# Design review: a minibinder against a UbiD family decarboxylase

Target, a UbiD family decarboxylase from Bdellovibrionota: MKIKLKTCTEEELWKYVAVHLKEKGIDTILVGGAVVAIYTKGLYRSGDLDFVRASMFTEGLEEAMNEIGFMKFDARRYAHPECKHLLIEFPGGPPLGIGEDYLIKPQEVKIGKTIIKIFSPTDCVKDRLASYIYFKSMEGLNQAVLVAQEQDVNFASIKKWCEGENALWAFEDLVEKLKKN

Starting binder, 64 residues: DPRERLRRVFRYFARRFGDYPVDIDAMVDRLSIEELKEIMWELFKKYGVMTREEFEELFADIVQ

Structure prediction before any mutation:
Amino acid sequence: MKIKLKTCTEEELWKYVAVHLKEKGIDTILVGGAVVAIYTKGLYRSGDLDFVRASMFTEGLEEAMNEIGFMKFDARRYAHPECKHLLIEFPGGPPLGIGEDYLIKPQEVKIGKTIIKIFSPTDCVKDRLASYIYFKSMEGLNQAVLVAQEQDVNFASIKKWCEGENALWAFEDLVEKLKKN
Amino acid sequence: DPRERLRRVFRYFARRFGDYPVDIDAMVDRLSIEELKEIMWELFKKYGVMTREEFEELFADIVQ
């Protein structure tokens, strides 16, 4: 797979990195702000890609990243000298979760013979709302609104999730902002 | 419930940053609300999550 690292989008870098890691036996799921960038077709731009590892076994991650020129510069993050606009981060391992919900079924995308994984639009909205709920990030709420405007999302599922997070107010704020936009 | 809210924030932080004691429940069950808030602040400070002023506002409604 060829990539222009100096100018690549979040989606291009996701596919490049995720396919490479999967071929090395490292299964990942794209989460966080880069998913917003993908689902809003670049109306939002993320500064990094967050990969959750799907397996407890992640031996060889650093070697696999070094093979494509990404060098670790702290406990979680990798950079490439030719890709100054995007960082790659591996925040946590399994279990995959959004707030208190650990029963997450990521979307699968087939690239050639390789299957890579990303949050669905509905789970992306929940993920951004989790940042709003637990860190009171207004950016998280605004990103959730933007995804919900650009994608078909399951509002009943989002509401039920917010209720389980004891945060129905966050769902109400989402709906209110959608009405005013 | 302030203790349960703190528990959920610790779990969210741990999953997002991966740098955290493995037994959040034991810590949350053992320590006072004030101790838990200070531990959370030290973690938020370490990762640059927010300023001290923002942190105090975030948890201003938690009763000790």
């Amino acid at each position: 797979m060829k990539i222009k690292l100096k100018t690549c989008t979040e989606e291009e870098l996701w596919k490049y990195v995720a396919v490479h890691l999967k071929e090395k036996g490292i299964d990942t799921i794209l989460v966080g702000g880069a998913v917003v960038a993908i689902y809003t077709k670049g109306l939002y731009r993320s500064g990094d890609l967050d990969f959750v590892r799907a397996s407890m076994f992640t031996e060889g991650l650093e070697e696999a990243m070094n093979e494509i020129g990404f060098m670790k510069f702290d406990a979680r993050r990798y950079a490439h000298p030719e890709c100054k606009h995007l960082l790659i981060e591996f925040p946590g391992g399994p279990p995959l979760g959004i707030g208190e919900d650990y029963l997450i079924k990521p979307q699968e995308v087939k690239i050639g013979k390789t299957i890579i994984k990303i949050f669905s639009p509905t789970d992306c909205v929940k993920d951004r709302l989790a940042s709003y709920i637990y860190f009171k990030s207004m950016e998280g709420l605004n990103q959730a609104v933007l995804v919900a405007q650009e994608q078909d999302v399951n509002f009943a599922s989002i509401k039920k999730w917010c209720e389980g997070e004891n945060a129905l107010w966050a769902f109400e704020d989402l709906v209110e902002k959608l009405k005013k936009n | 419930d302030p203790r349960e809210r703190l528990r959920r924030v610790f779990r969210y932080f741990a999953r997002r940053f991966g740098d955290y004691p493995v037994d959040i429940d034991a810590m949350v069950d053992r320590l006072s609300i004030e101790e838990l808030k200070e531990i959370m602040w030290e973690l938020f400070k370490k990762y640059g999550v927010m300023t001290r002023e923002e942190f105090e506002e975030l948890f201003a409604d938690i009763v000790q």

The site combined a helical patch around target Y134 and F135, the neighboring K136, a helix end at G164 and E165, and a glycine-rich loop from P91 to Y102.

Binder helix 1 supplied most of the starting interface. Its R8 reached target G164 and E165, R11 paired with target E100, Y12 lay against the helical patch, and R15 met the loop. Binder F17, F44 and V49 gathered around target F135, while binder L58 and R5 sat by target K136.

All structures and outcomes here were computed rather than measured, and real binding may differ.

## Trial 1: F17Y+Y47H+E57D

F17Y+Y47H+E57D was evaluated against the starting design, and the predicted effect on binding was favorable. In helix 1, Y17 kept an aromatic ring against target F135 and added a backbone hydrogen bond with target R76. Position 47, in helix 3, only grazed R76 before and after. In helix 4, the shorter D57 turned a marginal contact with target K136 into a backbone hydrogen bond, and binder L58 gained contact with target F135.

The added contacts may explain the gain, but no mutation was isolated. All three were carried forward as the running best.

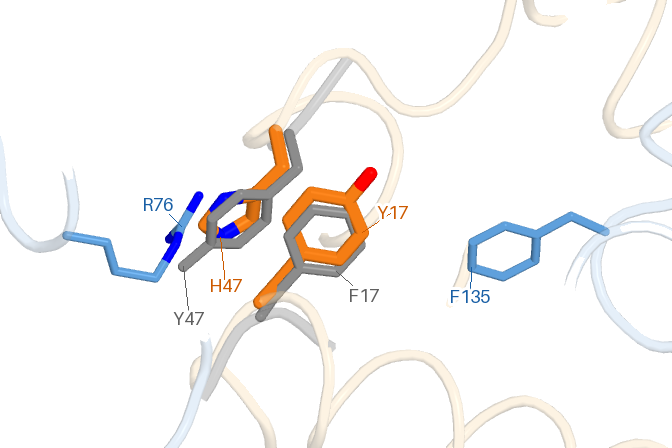
F17Y and Y47H beside target R76 and F135, with old side chains gray, new ones orange and target residues blue. Dashes in these pictures mark polar contacts in a single prediction; the discussion ignores those that don't recur across predictions.

## Trial 2: K45E

K45E was flagged as probably indistinguishable from the running best in predicted binding. Neither lysine nor glutamate at this helix 3 position made lasting contact with the target, which may be why the charge reversal was tolerated. It was not kept.

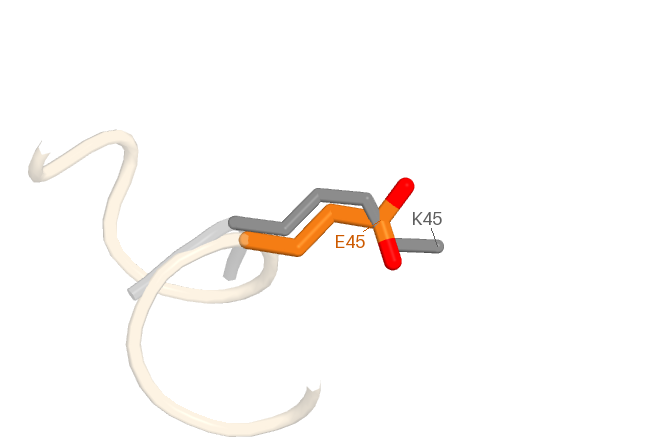
K45E, with no target residue close enough to draw.

## Trial 3: A14R+R16I+V49H

For this binder, A14R+R16I+V49H was predicted to hinder binding severely. In helix 1, A14 had made no stable contact, and R16 had brushed target residues including E89, P91 and F135. Loop residue V49 had rested on target F135.

The variant could not be placed reliably, so its contacts were unknown. A polar histidine may have suited F135 poorly, or the β-branched isoleucine may have strained the helix. The set was dropped.

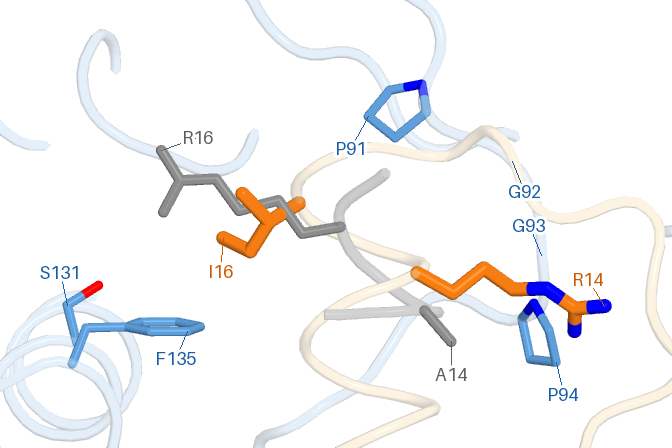
R16I and A14R with target P91, G92, G93, P94, S131 and F135.

## Trial 4: R15F+F44I+H47Y

The R15F+F44I+H47Y variant's modelled engagement with the target faded sharply, leaving no dependable binding position. R15, in helix 1, had lain against target G97 and Y102 and hydrogen-bonded to Y102 and the G99 backbone. A phenylalanine side chain cannot supply such bonds.

F44I also removed a helix 3 ring from target F135, while H47Y restored the starting residue. Losing R15's bonds was a plausible but unproven cause, and the running best stood.

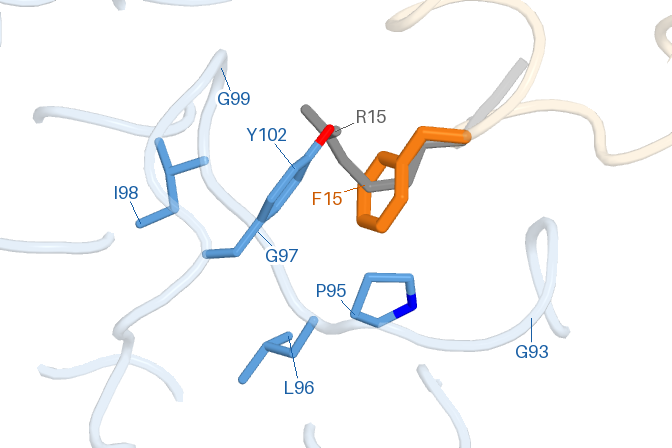
R15F, laid onto the earlier design's pose, with target loop residues including G97, G99 and Y102.

## Trial 5: R8H

R8H was assessed for its effect on binding, and the computed call was strongly unfavorable. From helix 1, R8 had stretched along target E100 and Y134 to hydrogen-bond with the backbone of G164 and E165. With histidine, no convincing complex emerged.

Exposed carbonyls at a helix end suit arginine's positive, hydrogen-donating tip. Histidine, shorter and mostly neutral, probably could not stand in for it. R8 was retained.

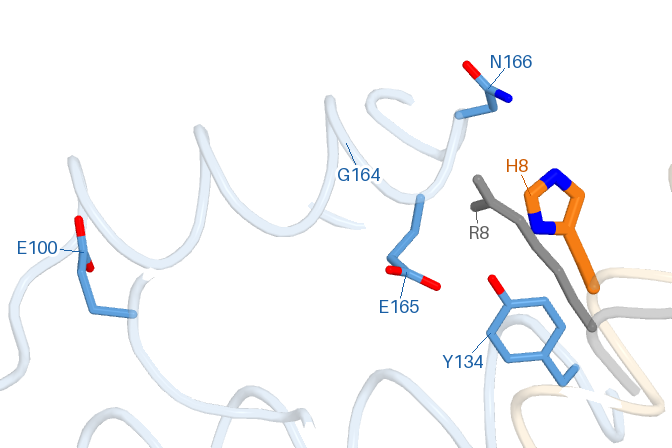
R8H with target E100, Y134, G164, E165 and N166.

## Trial 6: R5A+R15E+R16K

R5A+R15E+R16K, all in helix 1, was flagged as probably far looser than the running best in the prediction. Its placement was uncertain. R5A removed a positive charge near target K136, which in principle eases repulsion, and R16K kept the charge at a lightly engaged position.

R15E, however, put an acid where arginine had bonded to the target's G99 backbone. That made it the likeliest cause, though it was not tested alone. None of the mutations was kept.

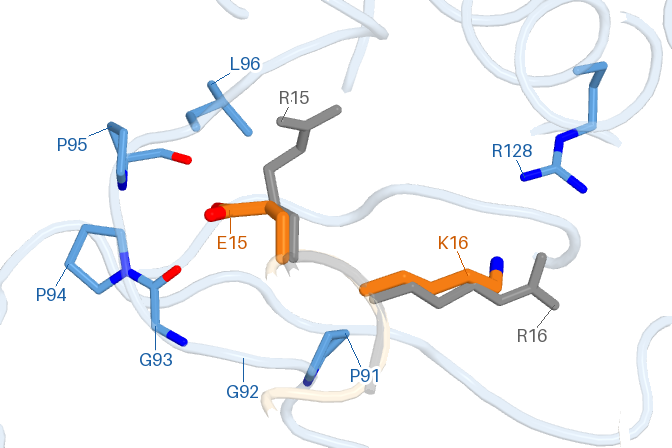
R15E and R16K, laid onto the earlier design's pose, with target P91 through L96 and R128.

## Trial 7: R8K+R11K+R15K

In this binder, R8K+R11K+R15K was expected to hinder binding greatly. These helix 1 arginines had provided the bonds to the target's helix end, the salt bridge to its E100 and the hold on its loop. The lysine version found no reliable fit and was discarded.

Because charge was preserved, positive charge alone appeared insufficient. At least one position probably needed arginine's longer reach or its flat guanidinium group.

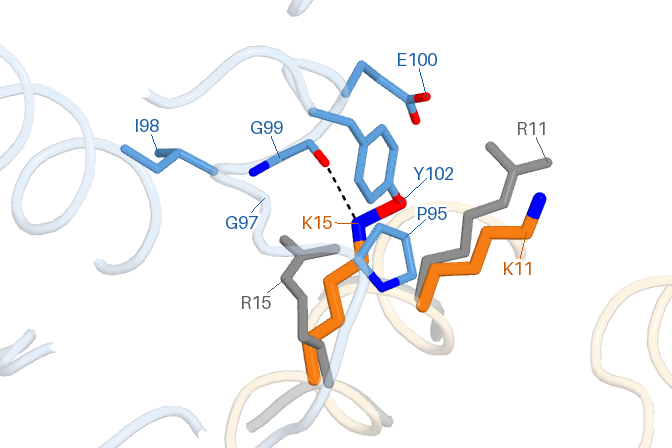
R15K and R11K with target residues including G97, G99, E100 and Y102.

## Trial 8: L58M

The L58M variant's predicted engagement with the target faded. Like leucine, methionine at this helix 4 position lay against target F135 and K136. Binder D57 lost its backbone hydrogen bond with K136, while binder D61 gained a salt bridge to that lysine and H47 a hydrogen bond to target R76.

These contacts did not readily explain the decline, though the more flexible methionine may have fitted less snugly. L58 stayed.

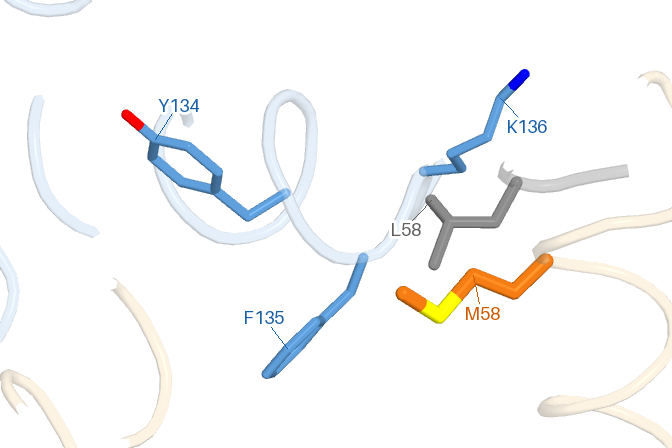
L58M with target Y134, F135 and K136.

## Trial 9: R8I+R15K+G18S

R8I+R15K+G18S was evaluated, and the call on predicted binding was heavily unfavorable. No trustworthy arrangement was found. Isoleucine could not reproduce R8's hydrogen bonds to target G164 and E165, and lysine may have matched the target loop less well than R15.

G18, in a binder loop, had only skimmed target G92, though glycine can matter for a turn's shape. The effects could not be separated, and the set was rejected.

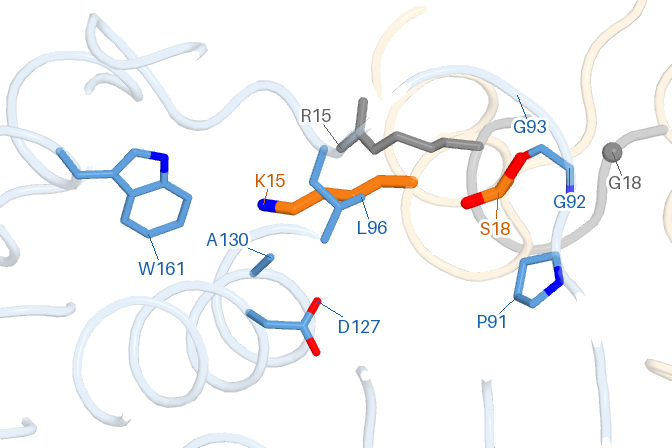
R15K and G18S with target residues including P91, G92, G93 and L96.

## Trial 10: Y12R+R15I+L58Y

The prediction flagged Y12R+R15I+L58Y as probably much looser than the running best, with no well-defined pose. Y12, in helix 1, had nestled among target A130, S131, Y134 and F135 and hydrogen-bonded to the S131 backbone. Arginine brought a charge to that largely nonpolar patch.

R15I gave up side-chain bonding to the target loop, and L58Y added bulk beside target F135 and K136. Any of these could have contributed, and none was carried forward.

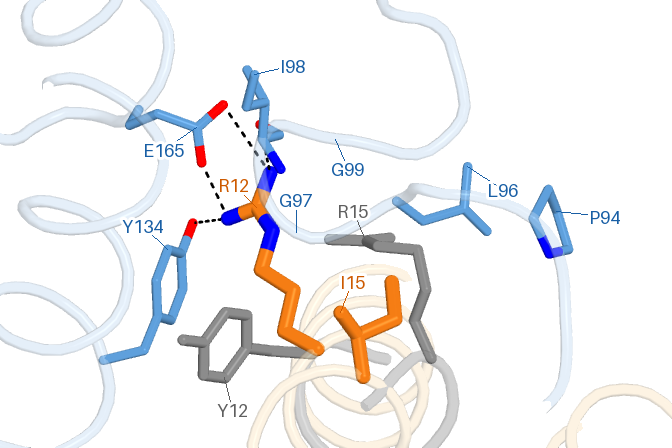
Y12R and R15I with target residues including P94, G97, G99, Y134 and E165.

## Trial 11: R8Y

For this binder, R8Y was computed to hinder binding severely, and the complex could not be modelled with confidence. Tyrosine is large and can donate a hydrogen bond, but it is rigid and uncharged.

Together with R8H, this suggested that the space between target E100, Y134 and E165 favored a long, flexible, positive donor over a ring. R8 again remained.

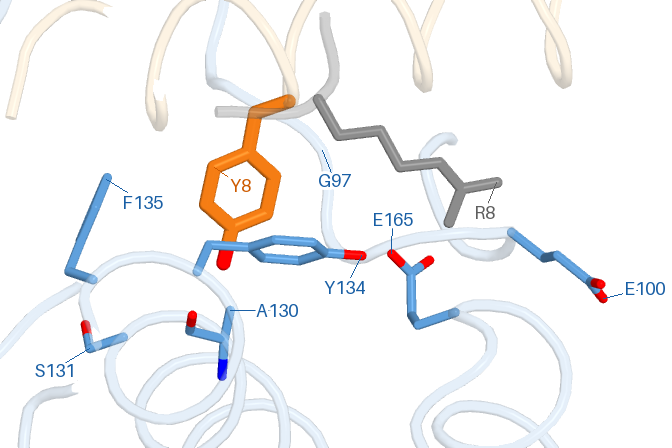
R8Y with target residues including E100, Y134, F135 and E165.

## Trial 12: A14Y

The A14Y variant's engagement with the target was predicted to remain about steady. Alanine at this helix 1 position had no persistent contact, and tyrosine only just reached target G92. Binder Y17 exchanged its backbone hydrogen bond with target R76 for packing against that residue. The added ring apparently found little to hold, and it was not adopted.

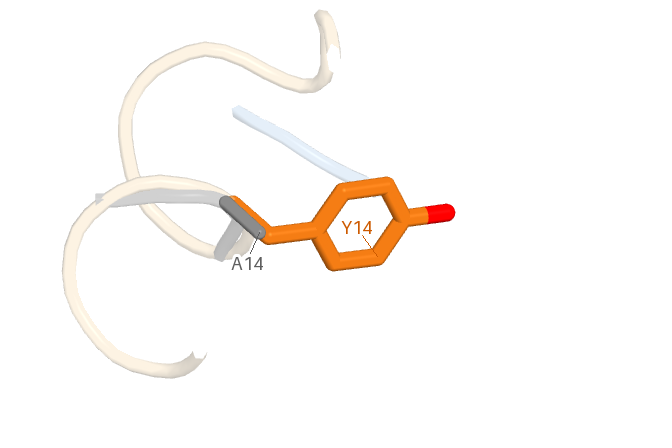
A14Y, with no target residue near enough to be shown.

## Trial 13: R7K

R7K was evaluated for its effect on binding, and the predicted call was strongly favorable. Neither residue at this helix 1 position held a steady contact with the target, so direct contacts did not explain the gain.

The differences appeared around target K136. Binder R5 no longer sat close to its like charge, and binder D61 gained a salt bridge to it. Binder D57 lost its backbone hydrogen bond but was salt-bridged to K136 in the resulting design. Better charge matching was therefore a possible indirect cause. R7K was carried into the running best.

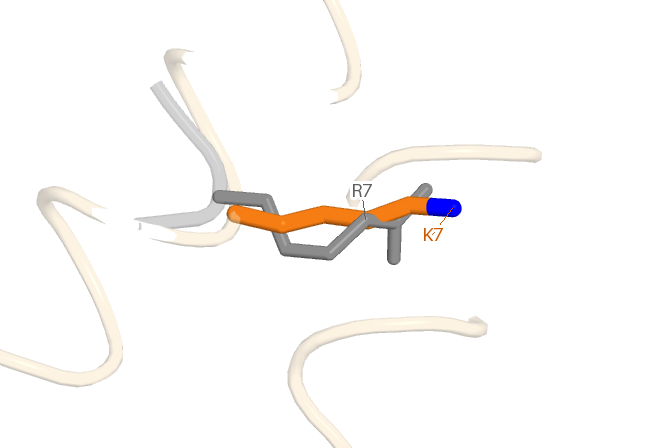
R7K, with no target residue within drawing range.

## Trial 14: L58V

L58V was flagged as probably looser in modelled binding than the new running best. Valine still touched target K136 but no longer met F135. Binder D57 and D61 lost their salt bridges to K136, and binder R5 again lay near it.

The shorter side chain seemed unable to span both target residues and may have shifted helix 4. It was not kept.

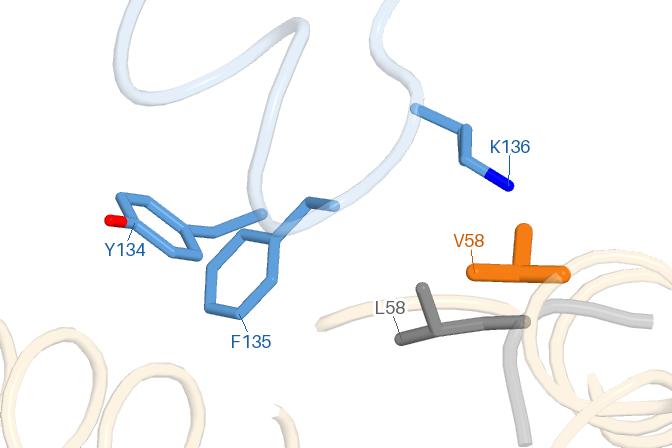
L58V with target Y134, F135 and K136.

## Trial 15: L58Q

In this binder, L58Q was predicted to hinder binding greatly. Glutamine stayed against target K136 and formed a backbone hydrogen bond with it, but contact with target F135 disappeared, as did binder D57's salt bridge to K136.

The new polar bond apparently could not repay the loss of hydrophobic packing and charge pairing. Leucine was retained.

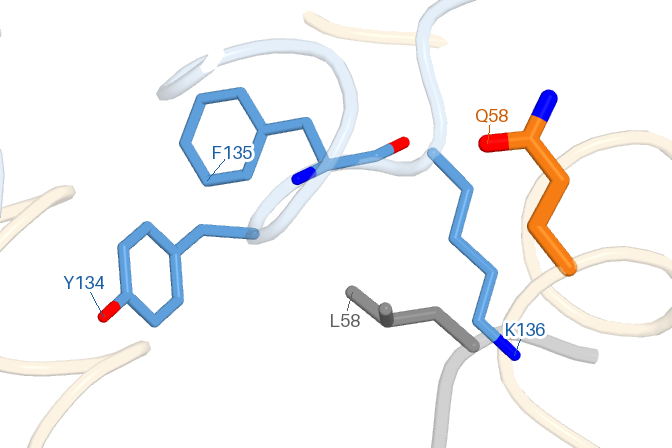
L58Q with target Y134, F135 and K136.

## Trial 16: R8F+Y20L+L58W

The R8F+Y20L+L58W variant's computed engagement fell away steeply, and its position on the target was unresolved. Phenylalanine lacked R8's donors for target G164 and E165, and tryptophan may have crowded target F135 and K136. Binder loop residue Y20 had only glanced off target G93.

The earlier single mutations of R8 suggested that R8F could have sufficed, although this trial did not isolate it. The set was dropped.

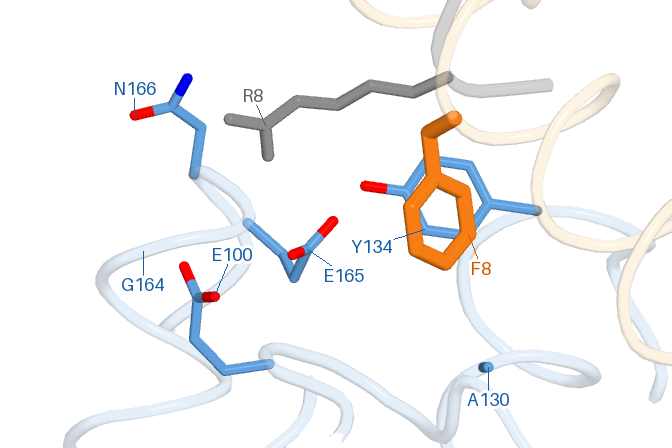
R8F with target E100, A130, Y134, G164, E165 and N166.

## The final design: R7K+F17Y+Y47H+E57D

The best design overall came from trial 13: DPRERLKRVFRYFARRYGDYPVDIDAMVDRLSIEELKEIMWELFKKHGVMTREEFEDLFADIVQ

It was predicted to bind far better than the start, with a confidently modelled interface.

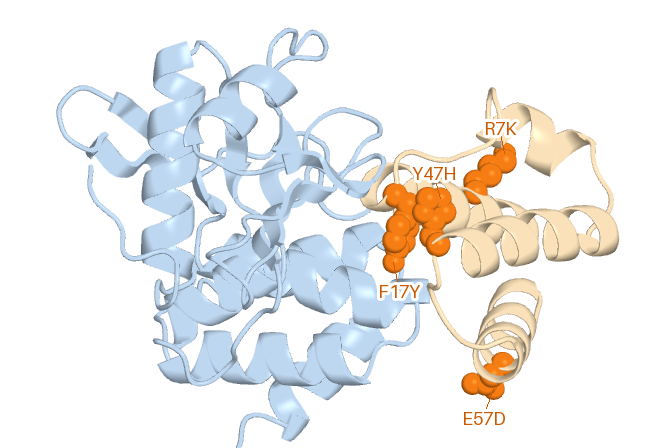
The whole final complex, with the target pale blue, the binder pale orange, and the side chains of R7K, F17Y, Y47H and E57D as orange spheres.

## What this target wanted from a binder

The predictions favored arginines on helix 1 facing the target's exposed backbone and acids. The evidence was clearest for R8, bonded to target G164 and E165, where single changes to histidine or tyrosine were very costly. R15 lay along target P94, G97 and Y102 and bonded to G99 and Y102. Every variant lacking it fared far worse, though each carried other mutations. R11 and R16 formed salt bridges with target E100 and E89, respectively, but neither was tested alone.

Around target F135, the favored design placed aromatic and hydrophobic side chains: Y12, F13, Y17, F44, V49, M50 and L58. Leucine at 58 outperformed methionine, valine and especially glutamine. Target K136 was met by the acids D57 and D61, with binder R5 out of the way. Lysine was preferred to arginine at position 7, apparently indirectly, while A14Y and K45E made little difference.

The predictions argued against rings at position 8, exchanging the interface arginines wholesale for lysine, and shortening L58 or making it polar.